The starting design was a nanobody set against a mostly helical face of LSU ribosomal protein L7AE from Eubacteriales (possibly one domain of it). Every structure and outcome here was computed, and none was measured in an experiment.

Target: MSENRIYSFIGLARKAGKVAAGDCAVESAIKRGKAACVILSEDASPNTEKKYLGICGAKGIPIIRFGARQRLGEILGKEMYSVIAVTDMGFASRIEEMIQDESNHDKLR

Starting nanobody: EVQLVESGGGLVQPGGSLRLSCAASGGSSRIKAAGWFRQAPGKEREFVAAIQVYDGLAAYADSVKGRFTISADNSKNTAYLQMNSLKPEDTAVYYCAKLDSDDDPDWGQGTLVTVSS

Modelled complex:
């Protein structure tokens, strides 16, 4: 239920023109300095994980583990997405807060 | 078709406040997600704020965070932008957008906000 709010908000960011989805689009956004954060699905392949942890670590780009490839695809209008970039700092900050708040809330229960 | 009508723009001094309204009407006009964007002369339209109506979750551009508040009133099918501590750089035409569909947003006509001494 609470994950649905986060997925919906990522969808809102996409509709506002602030999401780059998929390997090519995310790499391009990173190269252009437009990625405010990268969201890597929890079920991304080891190769994809290694790639984006490396790139984001080297460039100081926040990287967040969240969601399933299939659900991200559904919200963003495709079959699956292992990686997306949020290209607006306001959306990125809020999404990070939502994910962190959900994790902390679960731990406090 | 959905029609969005913005209101509340005007001339205001720096440090002042304005409240913009965006009323939706027409066919499938229920607002489930809304955004405010702005465009200053000679610049591209830029994101200001967006909200998911059902739970009130919102995002803000860094330039307006802490000064602007987006909200919605389901009973009036209206989205709002409360703008406080206005600065000359906030001068722009402000556009409301209905962000519900997978297609391009539905846009309002725009309302001019001028912040000047």
């Amino acid at each position: 239920m609470s994950e649905n709010r986060i997925y919906s908000f990522i969808g809102l960011a996409r509709k506002a023109g602030k999401v780059a989805a998929g390997d090519c689009a995310v790499e391009s956004a990173i190269k252009r300095g437009k990625a405010a954060c990268v969201i890597l699905s929890e079920d991304a392949s080891p190769n994809t994980e290694k790639k984006y942890l490396g790139i984001c670590g080297a460039k100081g780009i926040p990287i967040i583990r969240f969601g399933a490839r299939q659900r991200l695809g559904e919200i963003l209008g495709k079959e699956m997405y292992s990686v997306i970039a949020v290209t607006d700092m306001g959306f990125a900050s809020r999404i990070e807060e939502m994910i962190q708040d959900e994790s902390n809330h679960d731990k406090l229960r | 078709e959905v029609q969005l009508v913005e209101s509340g723009g005007g001339l205001v001094q720096p440090g002042g406040s304005l409240r913009l309204s965006c009323a939706a009407s027409g066919g499938s006009s229920r607002i489930k997600a809304a955004g405010w964007f702005r465009q200053a002369p000679g610049k591209e339209r830029e994101f200001v704020a967006a909200i998911q109506v059902y739970d009130g979750l919102a995002a803000y551009a860094d330039s307006v965070k802490g000064r602007f508040t987006i909200s919605a009133d389901n009973s009036k099918n209206t989205a709002y932008l409360q703008m406080n501590s206005l600065k000359p750089e906030d001068t722009a035409v402000y556009y409301c957008a209905k962000l519900d569909s997978d297609d391009d947003p539905d846009w309002g006509q725009g309302t001019l906000v001028t912040v000047s001494s």

Numbering runs sequentially along each chain, with no antibody scheme. The binder's framework Phe37 lay on target Ala16, and its Phe47 on target Lys18, Asp88 and Phe91. In CDR2, Ala50, Gln52, Tyr54, Leu57 and Ala59 together covered the target's Arg5, Ser8, Phe9, Leu12, Phe91 and Met98, while Asp55 formed a salt bridge with target Arg5. In CDR3, Leu99 met target Leu12, and the backbone of Asp100 hydrogen-bonded to target Lys15.

Each mutant was made from the best nanobody so far, the template, and compared with it.

## Mutant 1

With p.Asp55Pro and p.Asp102Ser, the mutant scored below the template. Asp55 had paired with target Arg5, and Asp102 had grazed target Arg14 and Lys15. Removing acids beside basic residues may have hurt, but the model gave no reliable pose in which to check.

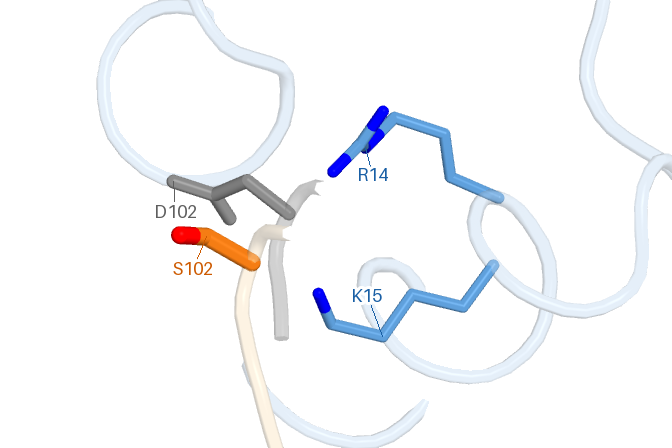
The p.Asp102Ser mutation near target Arg14 and Lys15, with the old side chain gray, the new one orange and target residues blue. Dashes in these pictures mark polar contacts in a single prediction; the text counts only contacts that most of the models share.

## Mutant 2

The pair p.Leu57Asp and p.Ala59Gln was predicted to bind more weakly. Leu57 had rested on target Arg5, Phe9 and Met98, and Ala59 on target Phe9 and Phe91. The new pose was uncertain, though polar groups would plausibly be costly to bury on this greasy patch.

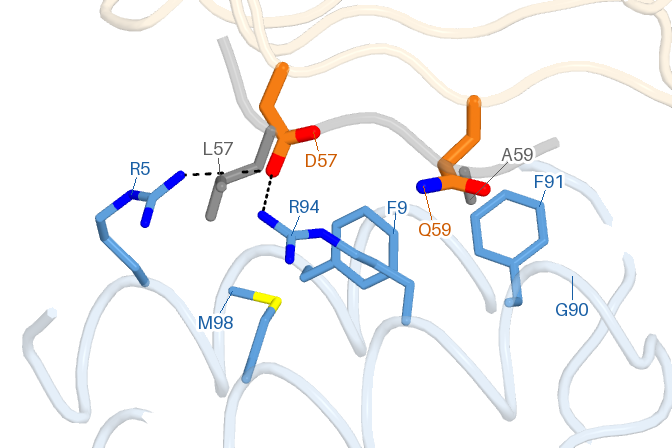
The p.Leu57Asp and p.Ala59Gln mutations among target Arg5, Phe9, Phe91 and Met98.

## Mutant 3

Combining p.Gln52Leu and p.Ser101Thr made binding more likely, by the model. Leu52 gave up glutamine's hydrogen bond to the backbone of target Phe9, but kept packing on target Ser8 and Phe9 and reached Leu12. Thr101 made a backbone hydrogen bond to target Lys15, which serine had only brushed. Either gain could have offset Tyr54 losing contact with target Arg5. This mutant became the template.

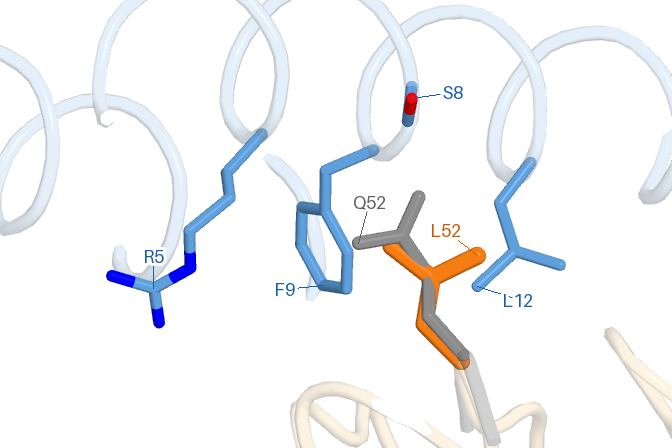
The p.Gln52Leu mutation beside target Ser8, Phe9 and Leu12.

## Mutant 4

A mutant carrying p.Leu57Asn and p.Ala59Thr scored far below the template. Asn57 lay against target Arg94, leaving the Phe9 and Met98 that leucine had covered. Thr59 added target Phe9 to its Phe91 contact, and gains elsewhere included a salt bridge from Asp104 to target Arg14. Losing leucine's hydrophobic packing may have outweighed all of these.

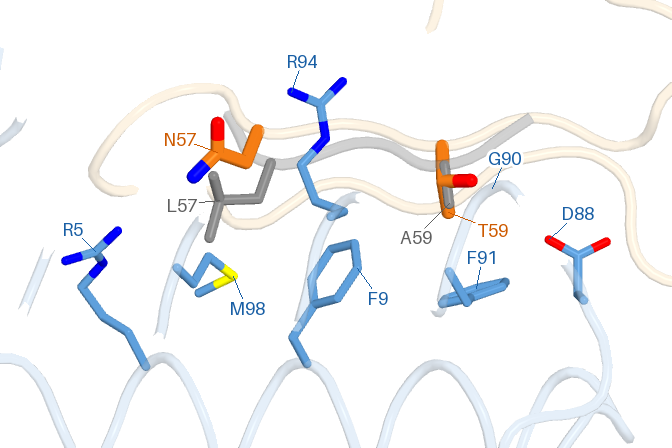
The p.Leu57Asn and p.Ala59Thr mutations with target Phe9, Phe91, Arg94 and Met98.

## Mutant 5

Together, p.Leu57Phe and p.Ala58Leu gave much weaker predicted binding. Leu57 had fitted against target Phe9 and Met98, while Ala58 had skimmed target Phe9 and Arg94. Both replacements were hydrophobic but larger, so crowding is a possible cause, although no dependable pose emerged.

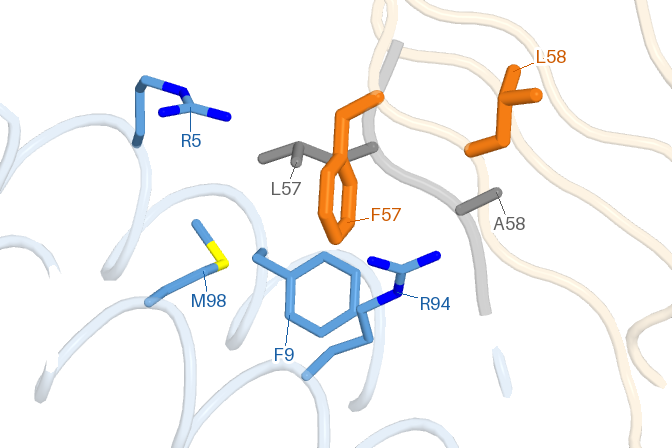
The p.Leu57Phe and p.Ala58Leu mutations near target Phe9, Arg94 and Met98.

## Mutant 6

After p.Ile51Val and p.Leu57Pro, the nanobody was less likely to bind, by the model. Position 51 stayed at the fringe of target Leu12, and Pro57 still met target Phe9 and Met98. The contacts therefore left the drop unexplained; proline may have strained the loop.

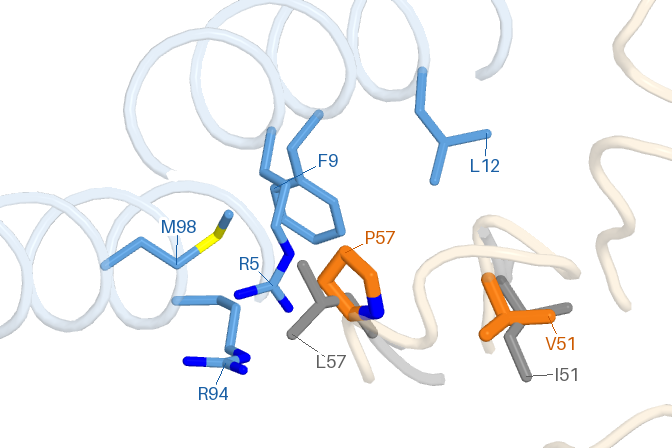
The p.Leu57Pro and p.Ile51Val mutations with target Phe9, Leu12 and Met98.

## Mutant 7

The mutations p.Ala59Thr and p.Asp102Gly put the score below the template's. Yet Thr59 added packing on target Phe9 and hydrogen bonding to the backbone of target Gly90 and Phe91, while Gly102 remained marginal near target Arg14 and Lys15. Lost charge or a floppier CDR3 might be responsible, but the contacts did not show why.

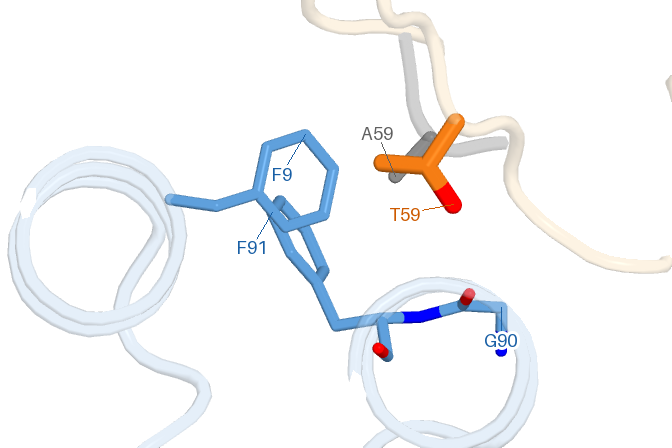
The p.Ala59Thr mutation against target Phe9, Gly90 and Phe91.

## Mutant 8

With p.Leu52Glu and p.Ala59Tyr, binding became far less likely, by the model. Leu52 had covered target Ser8, Phe9 and Leu12, and Ala59 had sat against target Phe91. The mutant could not be placed with confidence. A charge on the first patch or a bulky ring on the second could each have disrupted the fit.

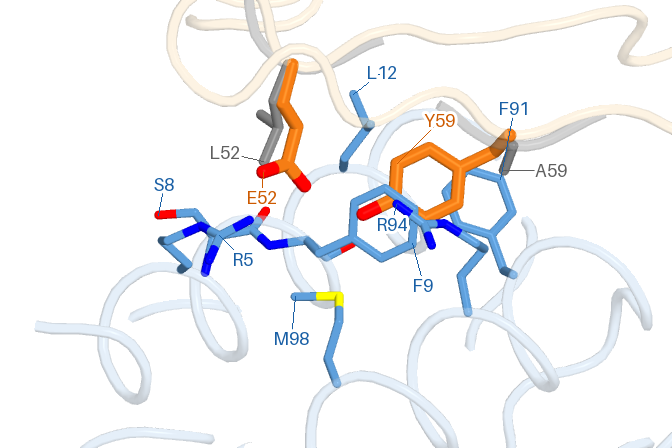
The p.Ala59Tyr and p.Leu52Glu mutations, laid onto the template's pose, near target Ser8, Phe9, Leu12 and Phe91.

## Mutant 9

The pair p.Ser28Asn and p.Asp104Pro was predicted to bind more tightly. Neither position, in CDR1 and CDR3 respectively, had lasting contact with the target before or after. However, the binder's Asp103 gained a salt bridge with target Arg14. Proline restricts the backbone and may have steadied its neighbour, though the two mutations were never separated. Both were carried into the template.

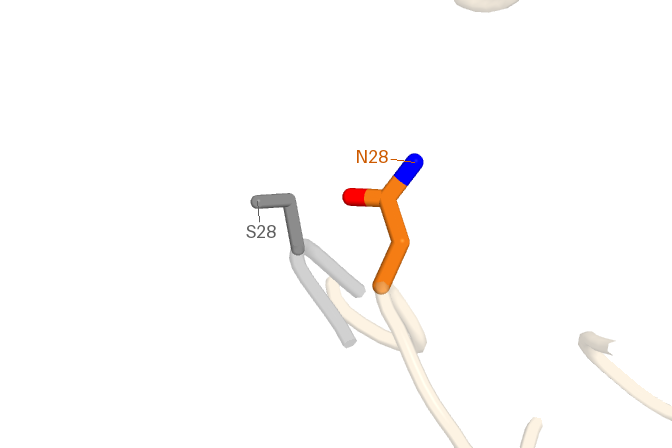
The p.Ser28Asn mutation, with no target residue close enough to draw.

## Mutant 10

Introducing p.Leu52Asn and p.Thr101Ser left the score about level, and the template was kept. Asn52 lost target Phe9 but retained Leu12 and hydrogen-bonded to the target's Ser8, perhaps an even trade. Ser101 preserved the hydrogen bond to target Lys15, which used the backbone and so needed no threonine methyl.

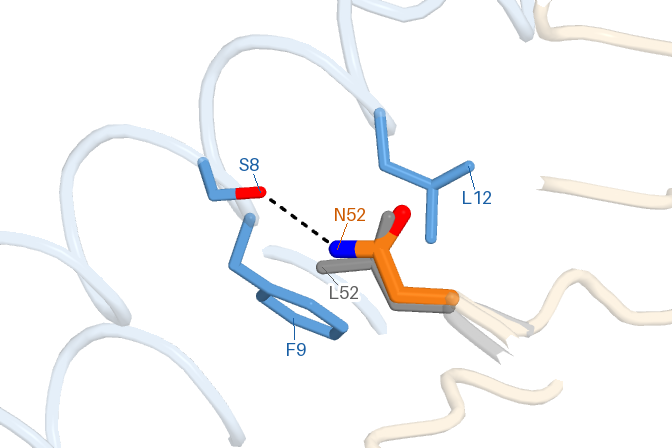
The p.Leu52Asn mutation beside target Ser8, Phe9 and Leu12.

## Mutant 11

A mutant with p.Asp55Glu and p.Leu99Gln was predicted to bind much more weakly. Glu55 formed a salt bridge with target Arg5, by then only grazed by aspartate, and reached target Met1 and Met98. Gln99 kept target Leu12 but exchanged Lys15 for Ser8 and Gly11. The nanobody shifted, pulling Phe47 off target Lys18 and Asp88 and moving Ala50 from target Leu12 to Phe91. Leu99 may have been anchoring the original pose.

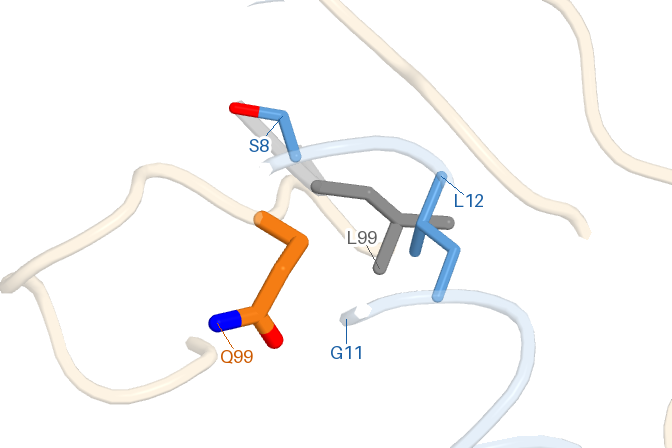
The p.Leu99Gln mutation near target Ser8, Gly11 and Leu12, with the old binder laid onto the new pose.

## Mutant 12

Pairing p.Ala50Ser with p.Leu57Arg sent the score far below the template's. Ala50 had touched target Leu12, and Leu57 target Arg5 and Phe9. No trustworthy pose resulted, but a hydroxyl against leucine and a positive charge beside arginine both seem poor matches.

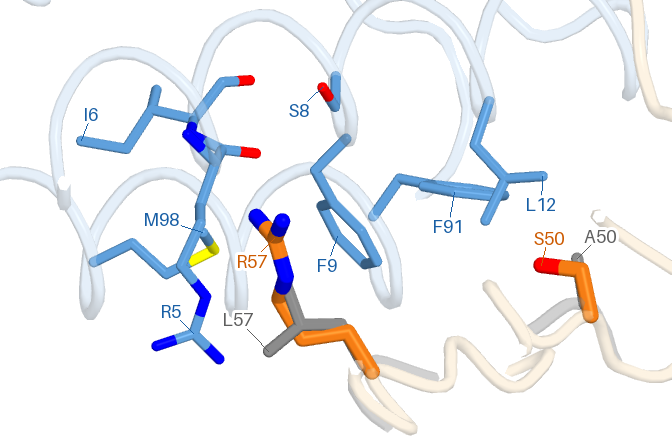
The p.Leu57Arg and p.Ala50Ser mutations, laid onto the template's pose, near target Arg5, Phe9 and Leu12.

## Mutant 13

With p.Leu52Phe and p.Asp102Glu, the nanobody was much less likely to bind, by the model. Phe52 held only target Ser8, losing Phe9 and Leu12, and Glu102 lost aspartate's faint contact with target Lys15. The pose moved, separating Phe47 from target Lys18 and Asp88, and Leu99 from target Lys15. The ring may have been too large for leucine's place.

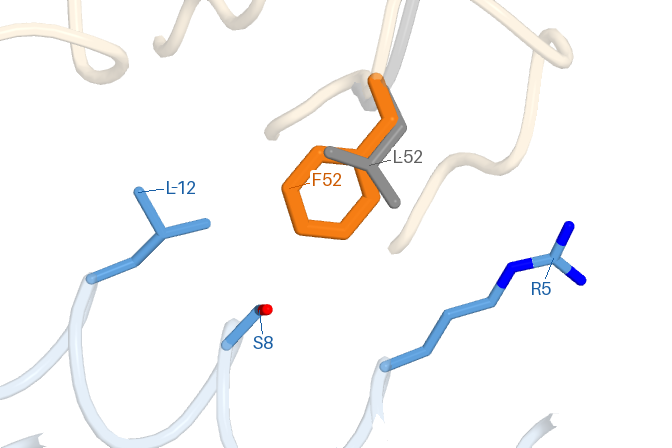
The p.Leu52Phe mutation near target Arg5, Ser8 and Leu12, with the old binder laid onto the new pose.

## Mutant 14

The combination of p.Asp55Trp and p.Thr101Ser scored above the template. Where aspartate had hardly reached target Arg5, Trp55 packed on both that residue and target Ser8; an indole offers a broad surface for an arginine to lie against. Ser101 kept its backbone hydrogen bond to target Lys15, making tryptophan the likelier, though unproven, source of the gain. This mutant became the template.

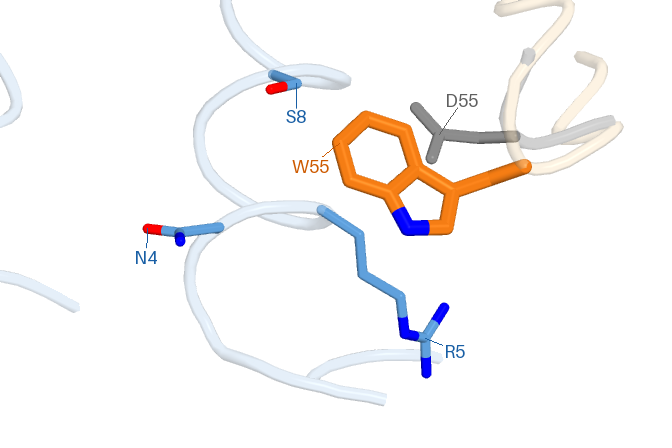
The p.Asp55Trp mutation with target Asn4, Arg5 and Ser8.

## Mutant 15

Predicted binding was far weaker with p.Leu99Asp and p.Asp102Tyr. Asp99 replaced packing on target Leu12 and Lys15 with a backbone hydrogen bond to that lysine, against which Tyr102 now lay. The binder shifted, breaking the links from Phe47 to target Asp88, Ser101 to target Lys15, and Asp103 to target Arg14. As in mutant 11, a polar residue at 99 accompanied a displaced pose.

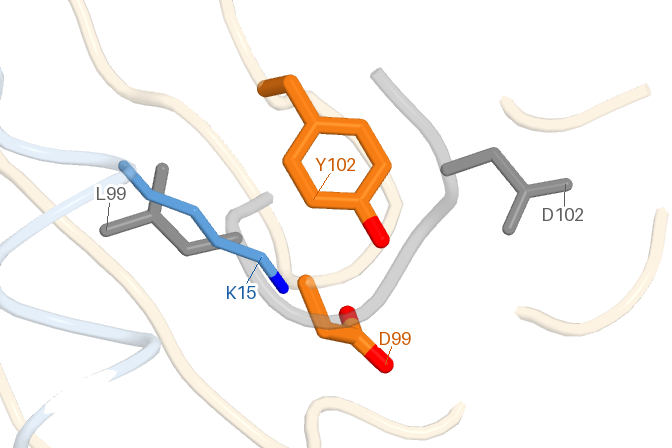
The p.Asp102Tyr and p.Leu99Asp mutations near target Lys15, with the old binder laid onto the new pose.

## Mutant 16

The mutant bearing p.Trp55Asp and p.Ala58Thr scored below the template. Asp55 made a salt bridge and a backbone hydrogen bond with target Arg5, in place of tryptophan's packing on target Arg5 and Ser8. Thr58 lacked the backbone hydrogen bond Ala58 had made to target Arg94, and Ala59 came off target Phe9. Either mutation could have caused the decline.

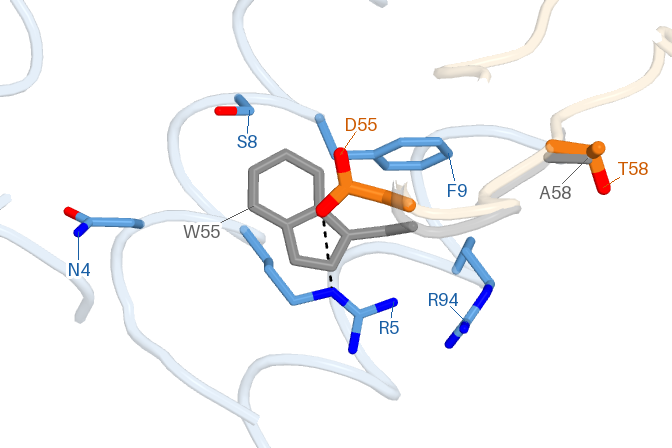
The p.Trp55Asp and p.Ala58Thr mutations with target Arg5, Ser8, Phe9 and Arg94.

## The final design

Mutant 14 was the best overall and scored far above the start, with moderate confidence in its predicted interface. It carried p.Ser28Asn, p.Gln52Leu, p.Asp55Trp and p.Asp104Pro, while position 101 had returned to serine.

Final nanobody: EVQLVESGGGLVQPGGSLRLSCAASGGNSRIKAAGWFRQAPGKEREFVAAILVYWGLAAYADSVKGRFTISADNSKNTAYLQMNSLKPEDTAVYYCAKLDSDDPPDWGQGTLVTVSS

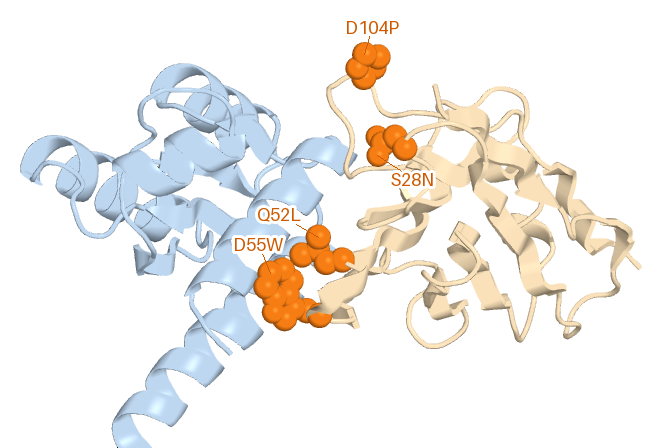
The final complex, with the target pale blue, the binder pale orange and side chains that differ from the start as orange spheres.

## What this target wants

Mutations always came in pairs, so preferences at single positions are inferences. The predictions favored a close-fitting hydrophobic core: Leu57 on target Arg5, Phe9 and Met98, Leu99 on target Leu12 and Lys15, and small alanines at 50 and 59 against target Leu12, Phe9 and Phe91. Framework Phe37 and Phe47, never varied, covered the area around target Ala16 and Phe91.

Around that core, they favored tryptophan at 55 over target Arg5 and Ser8, and a medium-sized neutral residue, leucine or perhaps asparagine, at 52. Ala58 and serine or threonine at 101 supplied backbone hydrogen bonds to target Arg94 and Lys15 respectively. Asp103, followed by Pro104, paired with target Arg14 and Lys15.

The predictions argued against polar residues at 99, charge or an aromatic ring at 52, and larger side chains at 58 or 59. Every mutant that replaced Leu57 or Asp102 also scored lower, and new polar contacts did not make up for a displaced pose.